Student: The target is a DUF559 domain-containing protein from Bacteroidota.

Target sequence: MKRRPQIHDLKHLEPFRKQLRKNLTPAEAYLWTYLQTGKLNGLKFRRQHSIKNYIVDFYCAKHKLVIELDGNRHNEPVQKEKDNNRDSDVAALGISILRYENEYVFEKSPHILNVIKKHCGID

Starting minibinder: QEMTEEEIIEEMKEALKILKEKLEKKKKRYEKEGKKEEFKKMAKRNLKDMRYAFRAFKEYMETNPEIKQAFKEIEELINQ

The two are predicted to dock like this:
């Protein structure tokens, strides 16, 4: 018997293509299909938002929450030090950072969305 | 929303075309800066992530000639 595509993946295909056309990586485009236009319980995120002199992948101003998609770059010593300094500067503004590997975005998006909701007081 | 097989294939082809176009522009920029290996590493990661984004459509990636050709063109771009 032929394997059918999973129905939840079909819902994201067109929005994913449209977001990939903009200045997003595939992982960012994928996560944005869940976050855009208040889809996650009305939470408003901005993409590629400036905080001080840093650009963050996603930012929810109401809940002071940053989401970063890193891949494996943070394991390099010089990049890890830069990330620690950036995280300290952002935390000093009262902003929380959730950081995920790209692969985790694809494999565990429901978990990421639940963590975001819990952070924002949505149970 | 249910999509036909043809609509799914068309969306996948368009997404892959977009990725190829973005990588072509970045390749020119990276090579001018002497960063050919950085380009390859970044492009391979983007292609891996694209395969992950399409994981529910793995049968099409393995059997559909147009989808296979689209991936092959990106692989050739990366390895030039």
């Amino acid at each position: 018997m032929k394997r059918r595509p999973q129905i939840h993946d079909l819902k994201h295909l067109e929005p994913f293509r449209k977001q990939l056309r903009k200045n997003l990586t595939p992982a960012e485009a994928y996560l944005w299909t869940y976050l855009q236009t208040g889809k996650l319980n009305g939470l408003k995120f901005r993409r590629q938002h400036s905080i001080k002199n840093y650009i963050v992948d996603f930012y929810c101003a109401k809940h002071k929450l940053v989401i970063e998609l890193d891949g494996n770059r943070h394991n390099e010593p010089v990049q890890k030090e830069k990330d620690n300094n950036r995280d300290s500067d952002v935390a000093a503004l009262g902003i929380s950072i959730l950081r995920y590997e790209n692969e985790y975005v694809f494999e565990k998006s429901p978990h990421i969305l639940n963590v975001i909701k819990k952070h924002c007081g949505i149970d | 929303q249910e999509m036909t097989e043809e609509e799914i294939i068309e969306e996948m082809k368009e997404a892959l075309k977009i990725l190829k176009e973005k990588l072509e522009k970045k390749k020119k920029r990276y090579e001018k800066e002497g960063k050919k290996e950085e380009f390859k590493k970044m492009a391979k990661r983007n292609l891996k992530d694209m395969r992950y984004a399409f994981r529910a459509f793995k049968e099409y990636m393995e059997t559909n000639p147009e989808i296979k050709q689209a991936f092959k063109e990106i692989e050739e771009l990366i390895n030039q």

All structures and outcomes discussed here are computed predictions rather than measurements.

What does E14Q/A53E/F54M do in the first round?

Tutor: Binder Glu14 touches target Arg17 and pairs with Arg21, while Ala53 contacts target Phe16 and Phe106, and Phe54 target Leu13 and Phe16. The change is predicted to weaken binding, so the starting design stays. No reliable complex emerges, perhaps because glutamate puts a charge between two aromatic rings.

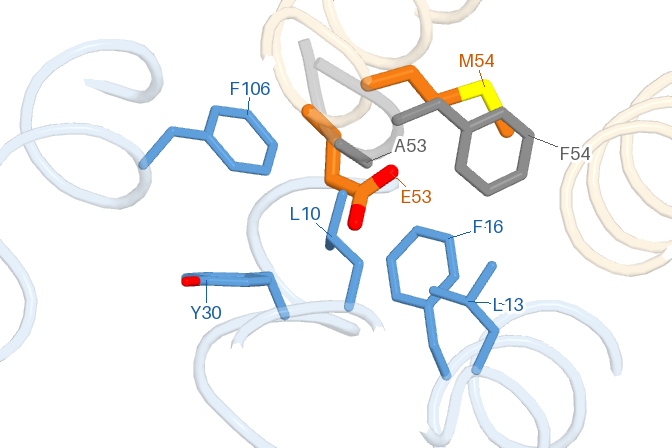
A53E/F54M near target Leu13, Phe16 and Phe106, with old side chains gray, new ones orange and target residues blue. These views use one predicted model apiece and draw its polar contacts as dashes; only those that persist from model to model count as bonds in the text.

Student: What about A15S/N46E?

Tutor: Binder Ala15 rests on target Arg17, and Asn46 on target Pro26. Predicted binding is greatly improved, making this the working design. Ser15 only grazes target Phe16, Arg17 and Leu20, Glu46 still meets target Pro26, and some contacts elsewhere disappear. These contacts do not explain the gain.

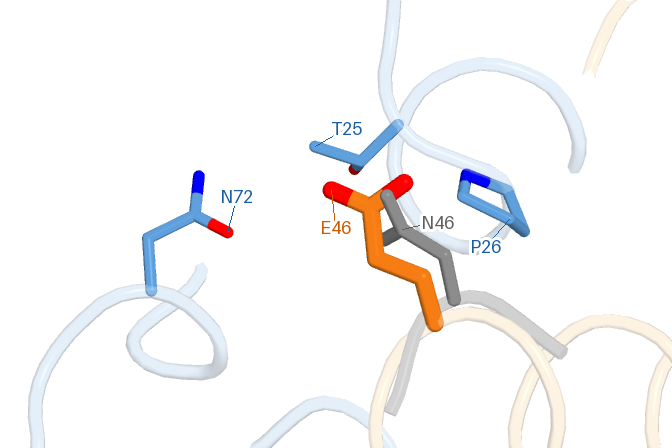
N46E beside target Thr25, Pro26 and Asn72.

Student: And K22Q/K48I?

Tutor: Binder Lys22 hydrogen-bonds to the target's Leu24 backbone, and Lys48 forms a salt bridge with target Glu103. The pair is favored by the calculation and carried forward. Gln22 hydrogen-bonds to target Asn23, while Ile48 has no lasting partner. The new bond may help, but neither substitution is tested alone.

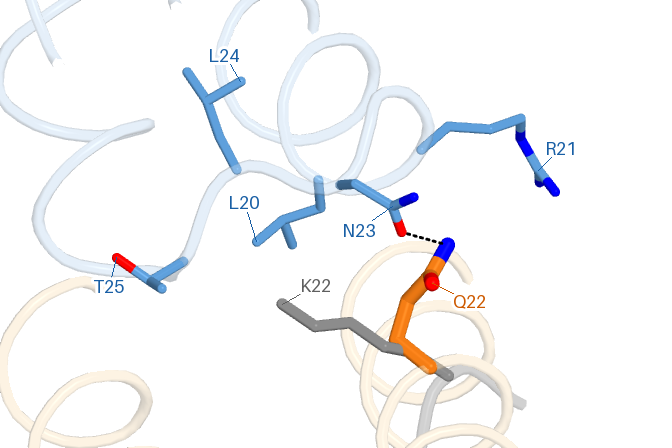
K22Q near target Asn23 and Leu24.

Student: How does E46W/D49T/Y52H fare?

Tutor: In the binder's second helix, Glu46 touches target Thr25 and Pro26. Asp49 and Tyr52 lie against target Phe106 and hydrogen-bond to target Asn102 and Glu107, respectively. The set is predicted to be strongly deleterious and is dropped. The binder cannot be placed reliably, possibly owing to disrupted hydrogen bonds or tryptophan's bulk.

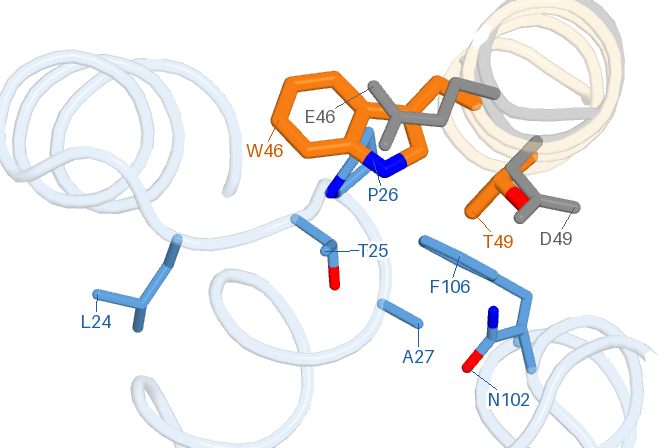
E46W/D49T near target Pro26, Asn102 and Phe106.

Student: What happens with Q22M/A56D?

Tutor: Binder Gln22 bonds to target Asn23, and Ala56 touches target Asp9. Predicted binding is sharply reduced, so the working design stands. Met22 touches that asparagine without the hydrogen bond, and Asp56 sits close to target Asp9, where the two negative charges probably repel.

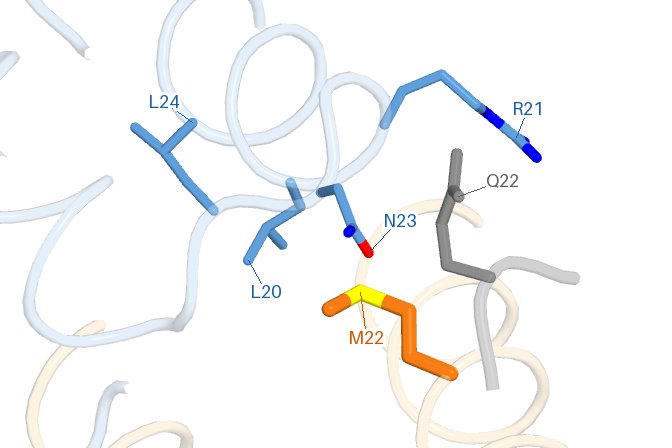
Q22M beside target Arg21 and Asn23.

Student: And E11R/D49A?

Tutor: Binder Glu11, in the first helix, lies along target Leu13 and Glu14 and forms a salt bridge with Arg17. Asp49 bonds to target Asn102. The calculation strongly disfavors the pair, which is discarded. There is no dependable bound structure, but arginine reverses a complementary charge and alanine's side chain cannot hydrogen-bond, so both may contribute.

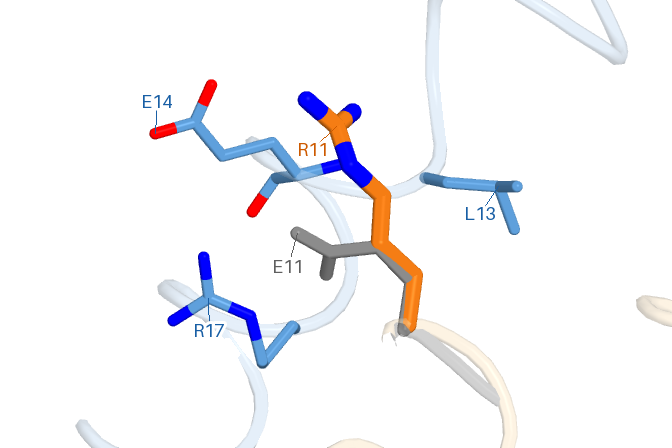
E11R laid onto the earlier design's pose, near target Leu13, Glu14 and Arg17.

Student: What does I48K/Y52L/F57M do?

Tutor: Binder Ile48 lacks a steady partner, Tyr52 contacts target Phe106 and Glu107, and Phe57 touches target Leu10 and Leu13. This variant is predicted to strengthen binding and becomes the working design. Lys48 regains its salt bridge with target Glu103, Leu52 retains target Phe106, and Met57 reaches target His12, Leu13, Phe16 and Tyr30. Flexible methionine may suit this largely aromatic patch, though the restored charge pair could matter too.

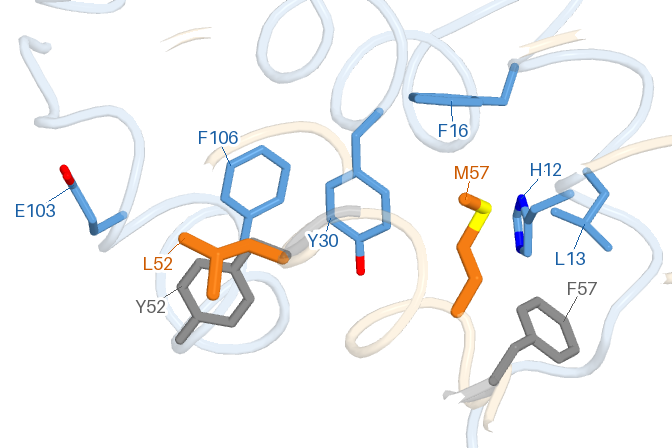
Y52L/F57M near target Phe16, Tyr30 and Phe106, with the old binder laid onto the new pose.

Student: How about E14S/L52N/K58I?

Tutor: Binder Glu14 touches target Arg17, Leu52 target Phe106, and the loop residue Lys58 target Gln6. The variant is far inferior by the score and is set aside. Ser14 only brushes target Arg17, binder Glu11 loses its packing there, and Ile58 meets target Ile7 and Leu13. Asn52 remains against target Phe106, where a polar amide is probably a poorer partner than leucine.

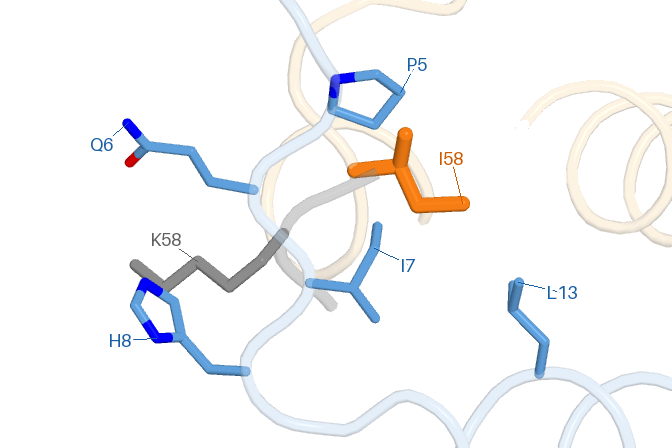
K58I near target Gln6, Ile7 and Leu13.

Student: And A56M/M57F?

Tutor: Binder Ala56 now contacts target Tyr30 and Phe106, beside the patch that Met57 occupies. Predicted binding is essentially unchanged, and the working design stays. Met56 adds target Ile7, while Phe57 keeps methionine's partners. This region seems to tolerate some hydrophobic variation without rewarding extra bulk.

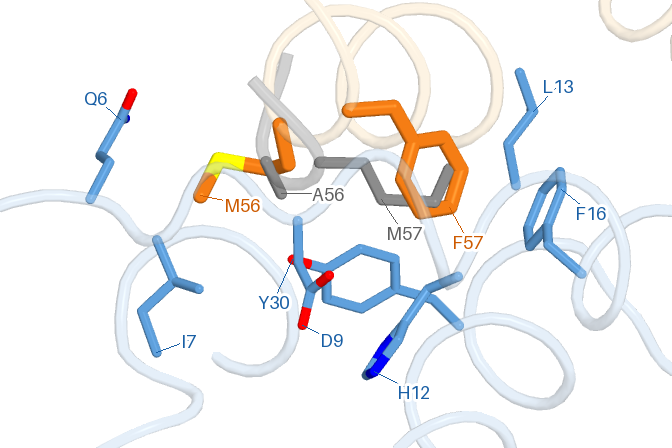
A56M/M57F near target Ile7, His12, Phe16 and Tyr30.

Student: What comes of R45Y/K58V?

Tutor: Binder Arg45 hydrogen-bonds to the target's Gly71 backbone, and Lys58 touches target Gln6. The pair is predicted to be neutral and is not adopted. Tyr45 meets target Asn72, and Val58 target Leu10 and Leu13, so new packing may offset the lost bond.

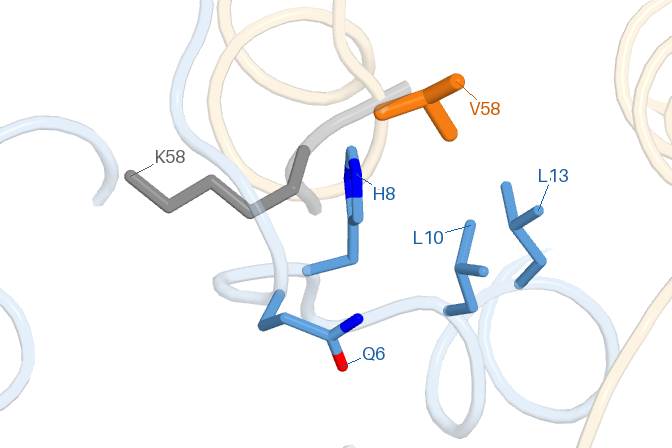
K58V near target Gln6, Leu10 and Leu13.

Student: What about Q22V/L52F/A56L?

Tutor: Binder Gln22 bonds to target Asn23 and the Leu20 backbone. Leu52 and Ala56 share target Phe106, with the alanine also touching target Tyr30. These substitutions are predicted to weaken binding greatly and are dropped. No convincing arrangement results. Valine cannot make glutamine's side-chain bonds, and enlarging two neighbors together may crowd the interface.

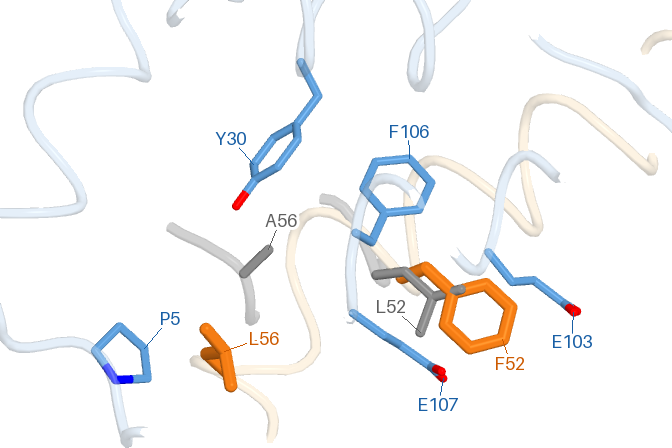
L52F/A56L near target Tyr30 and Phe106.

Student: How does E11R/R45M/Y60R turn out?

Tutor: Binder Glu11 pairs with target Arg17, Arg45 bonds to target Gly71, and Tyr60 grazes target Arg3. The set is disfavored by the calculation and left behind. Arg11 forms a salt bridge with target Glu14 but sits near positive Arg17, a likely penalty. Met45 only skims target Gly71 and Asn72, and Arg60 finds no stable contact.

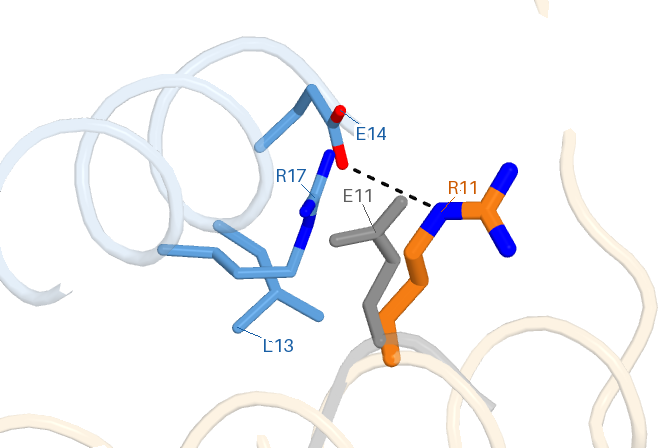
E11R beside target Leu13, Glu14 and Arg17.

Student: And R45K/D49S?

Tutor: Binder Arg45 bonds to target Gly71. Asp49 touches target Pro26 and Phe106 and bonds to Asn102, though near negative Glu103. Predicted binding is reduced, so neither substitution is kept. Lys45 touches target Asn72, and Ser49 retains target Pro26 and Phe106. Losing both hydrogen bonds apparently outweighs any relief of repulsion.

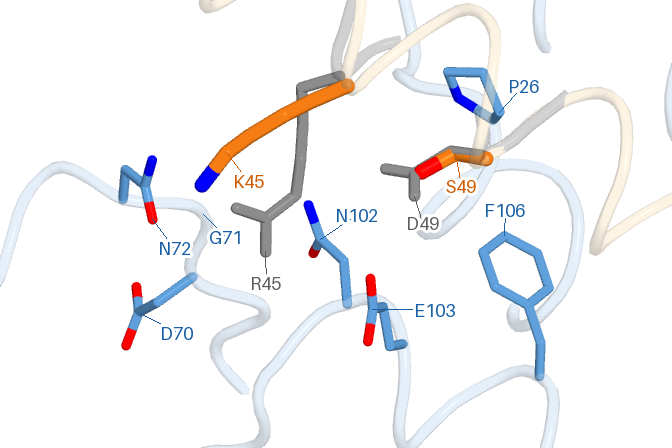
R45K/D49S near target Gly71, Asn72, Asn102 and Phe106.

Student: What does S15L/L52I do?

Tutor: Binder Ser15 lightly touches target Phe16, Arg17 and Leu20, and Leu52 rests on target Phe106. The pair is predicted to be highly deleterious and is discarded. Leu15 presses against target Phe16 and Arg17, and Ile52 against target Glu103, Phe106 and Glu107. The binder shifts, and its Gln22 loses the bond to target Asn23. Added bulk at 15 or altered branching at 52 may displace it.

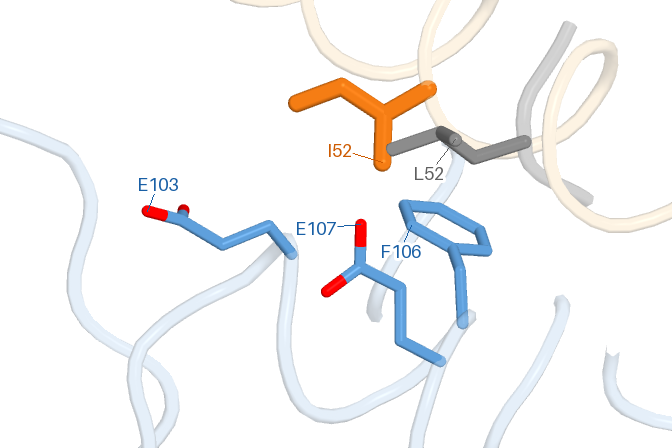
L52I beside target Glu103, Phe106 and Glu107.

Student: What happens with E11Y/I18L?

Tutor: Binder Glu11 pairs with target Arg17, while Ile18 contacts target Arg17, Leu20 and Arg21. By the score, this variant is far inferior to the working design, which stays. Tyr11 bonds to the target backbone at Leu13 and Arg17, but the salt bridge is gone, and Leu18 misses target Leu20. The new bonds probably cannot repay those losses.

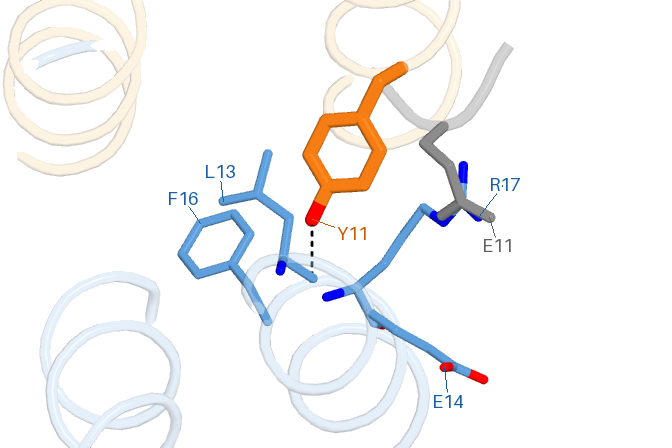
E11Y near target Leu13, Phe16 and Arg17.

Student: And L52Y/A53Q?

Tutor: Binder Leu52 touches target Phe106, and Ala53 both target Phe16 and Phe106. Predicted binding is greatly reduced, and the pair is dropped. Tyr52 adds target Glu107, Gln53 loses target Phe106, and the binder moves. Since earlier working designs accommodate Tyr52, the larger, polar Gln53 is the likelier cause, although it is not isolated.

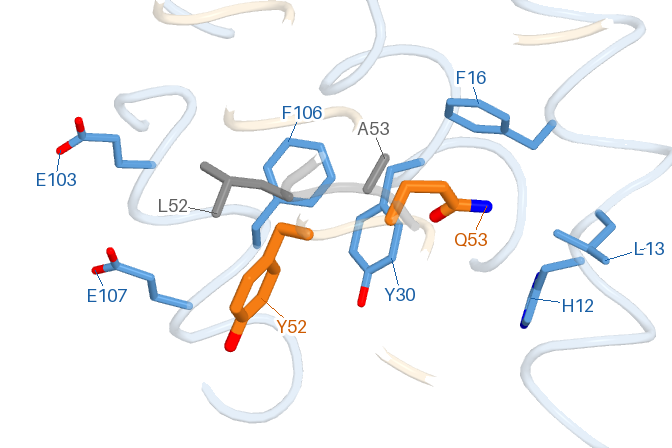
L52Y/A53Q near target Phe16, Phe106 and Glu107.

Student: Which design is best overall?

Tutor: The one from round seven, far superior to the start by the score. It carries A15S/K22Q/N46E/Y52L/F57M, with Lys48 restored.

Its sequence: QEMTEEEIIEEMKESLKILKEQLEKKKKRYEKEGKKEEFKKMAKRELKDMRLAFRAMKEYMETNPEIKQAFKEIEELINQ

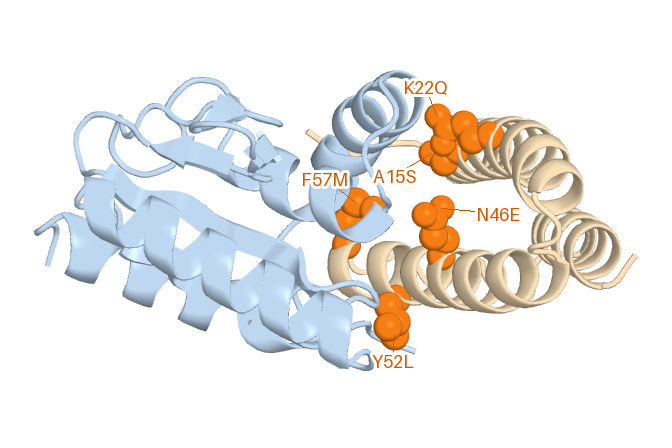
The whole final complex, with target pale blue, binder pale orange and side chains differing from the start as orange spheres.

Student: What does this target want from a binder?

Tutor: The predictions favor a hydrophobic center, with binder Met50, Leu52, Ala53, Phe54, Ala56 and Met57 covering target Leu13, Phe16, Tyr30 and Phe106, and Ile18 against target Leu20. Around it, they favor salt bridges from Glu11 to target Arg17 and Lys48 to target Glu103, plus hydrogen bonds from Gln22 to target Asn23 and Asp49 to target Asn102. Binder Ser15 and Glu46 bring the largest predicted gain together, for unclear reasons.

Because the substitutions come in groups, individual preferences remain inferences. On the binder, the predictions argue for keeping positions 15 and 53 small, and for avoiding positive charge at 11, negative charge at 56, and loss of the hydrogen bonds at 22 and 49.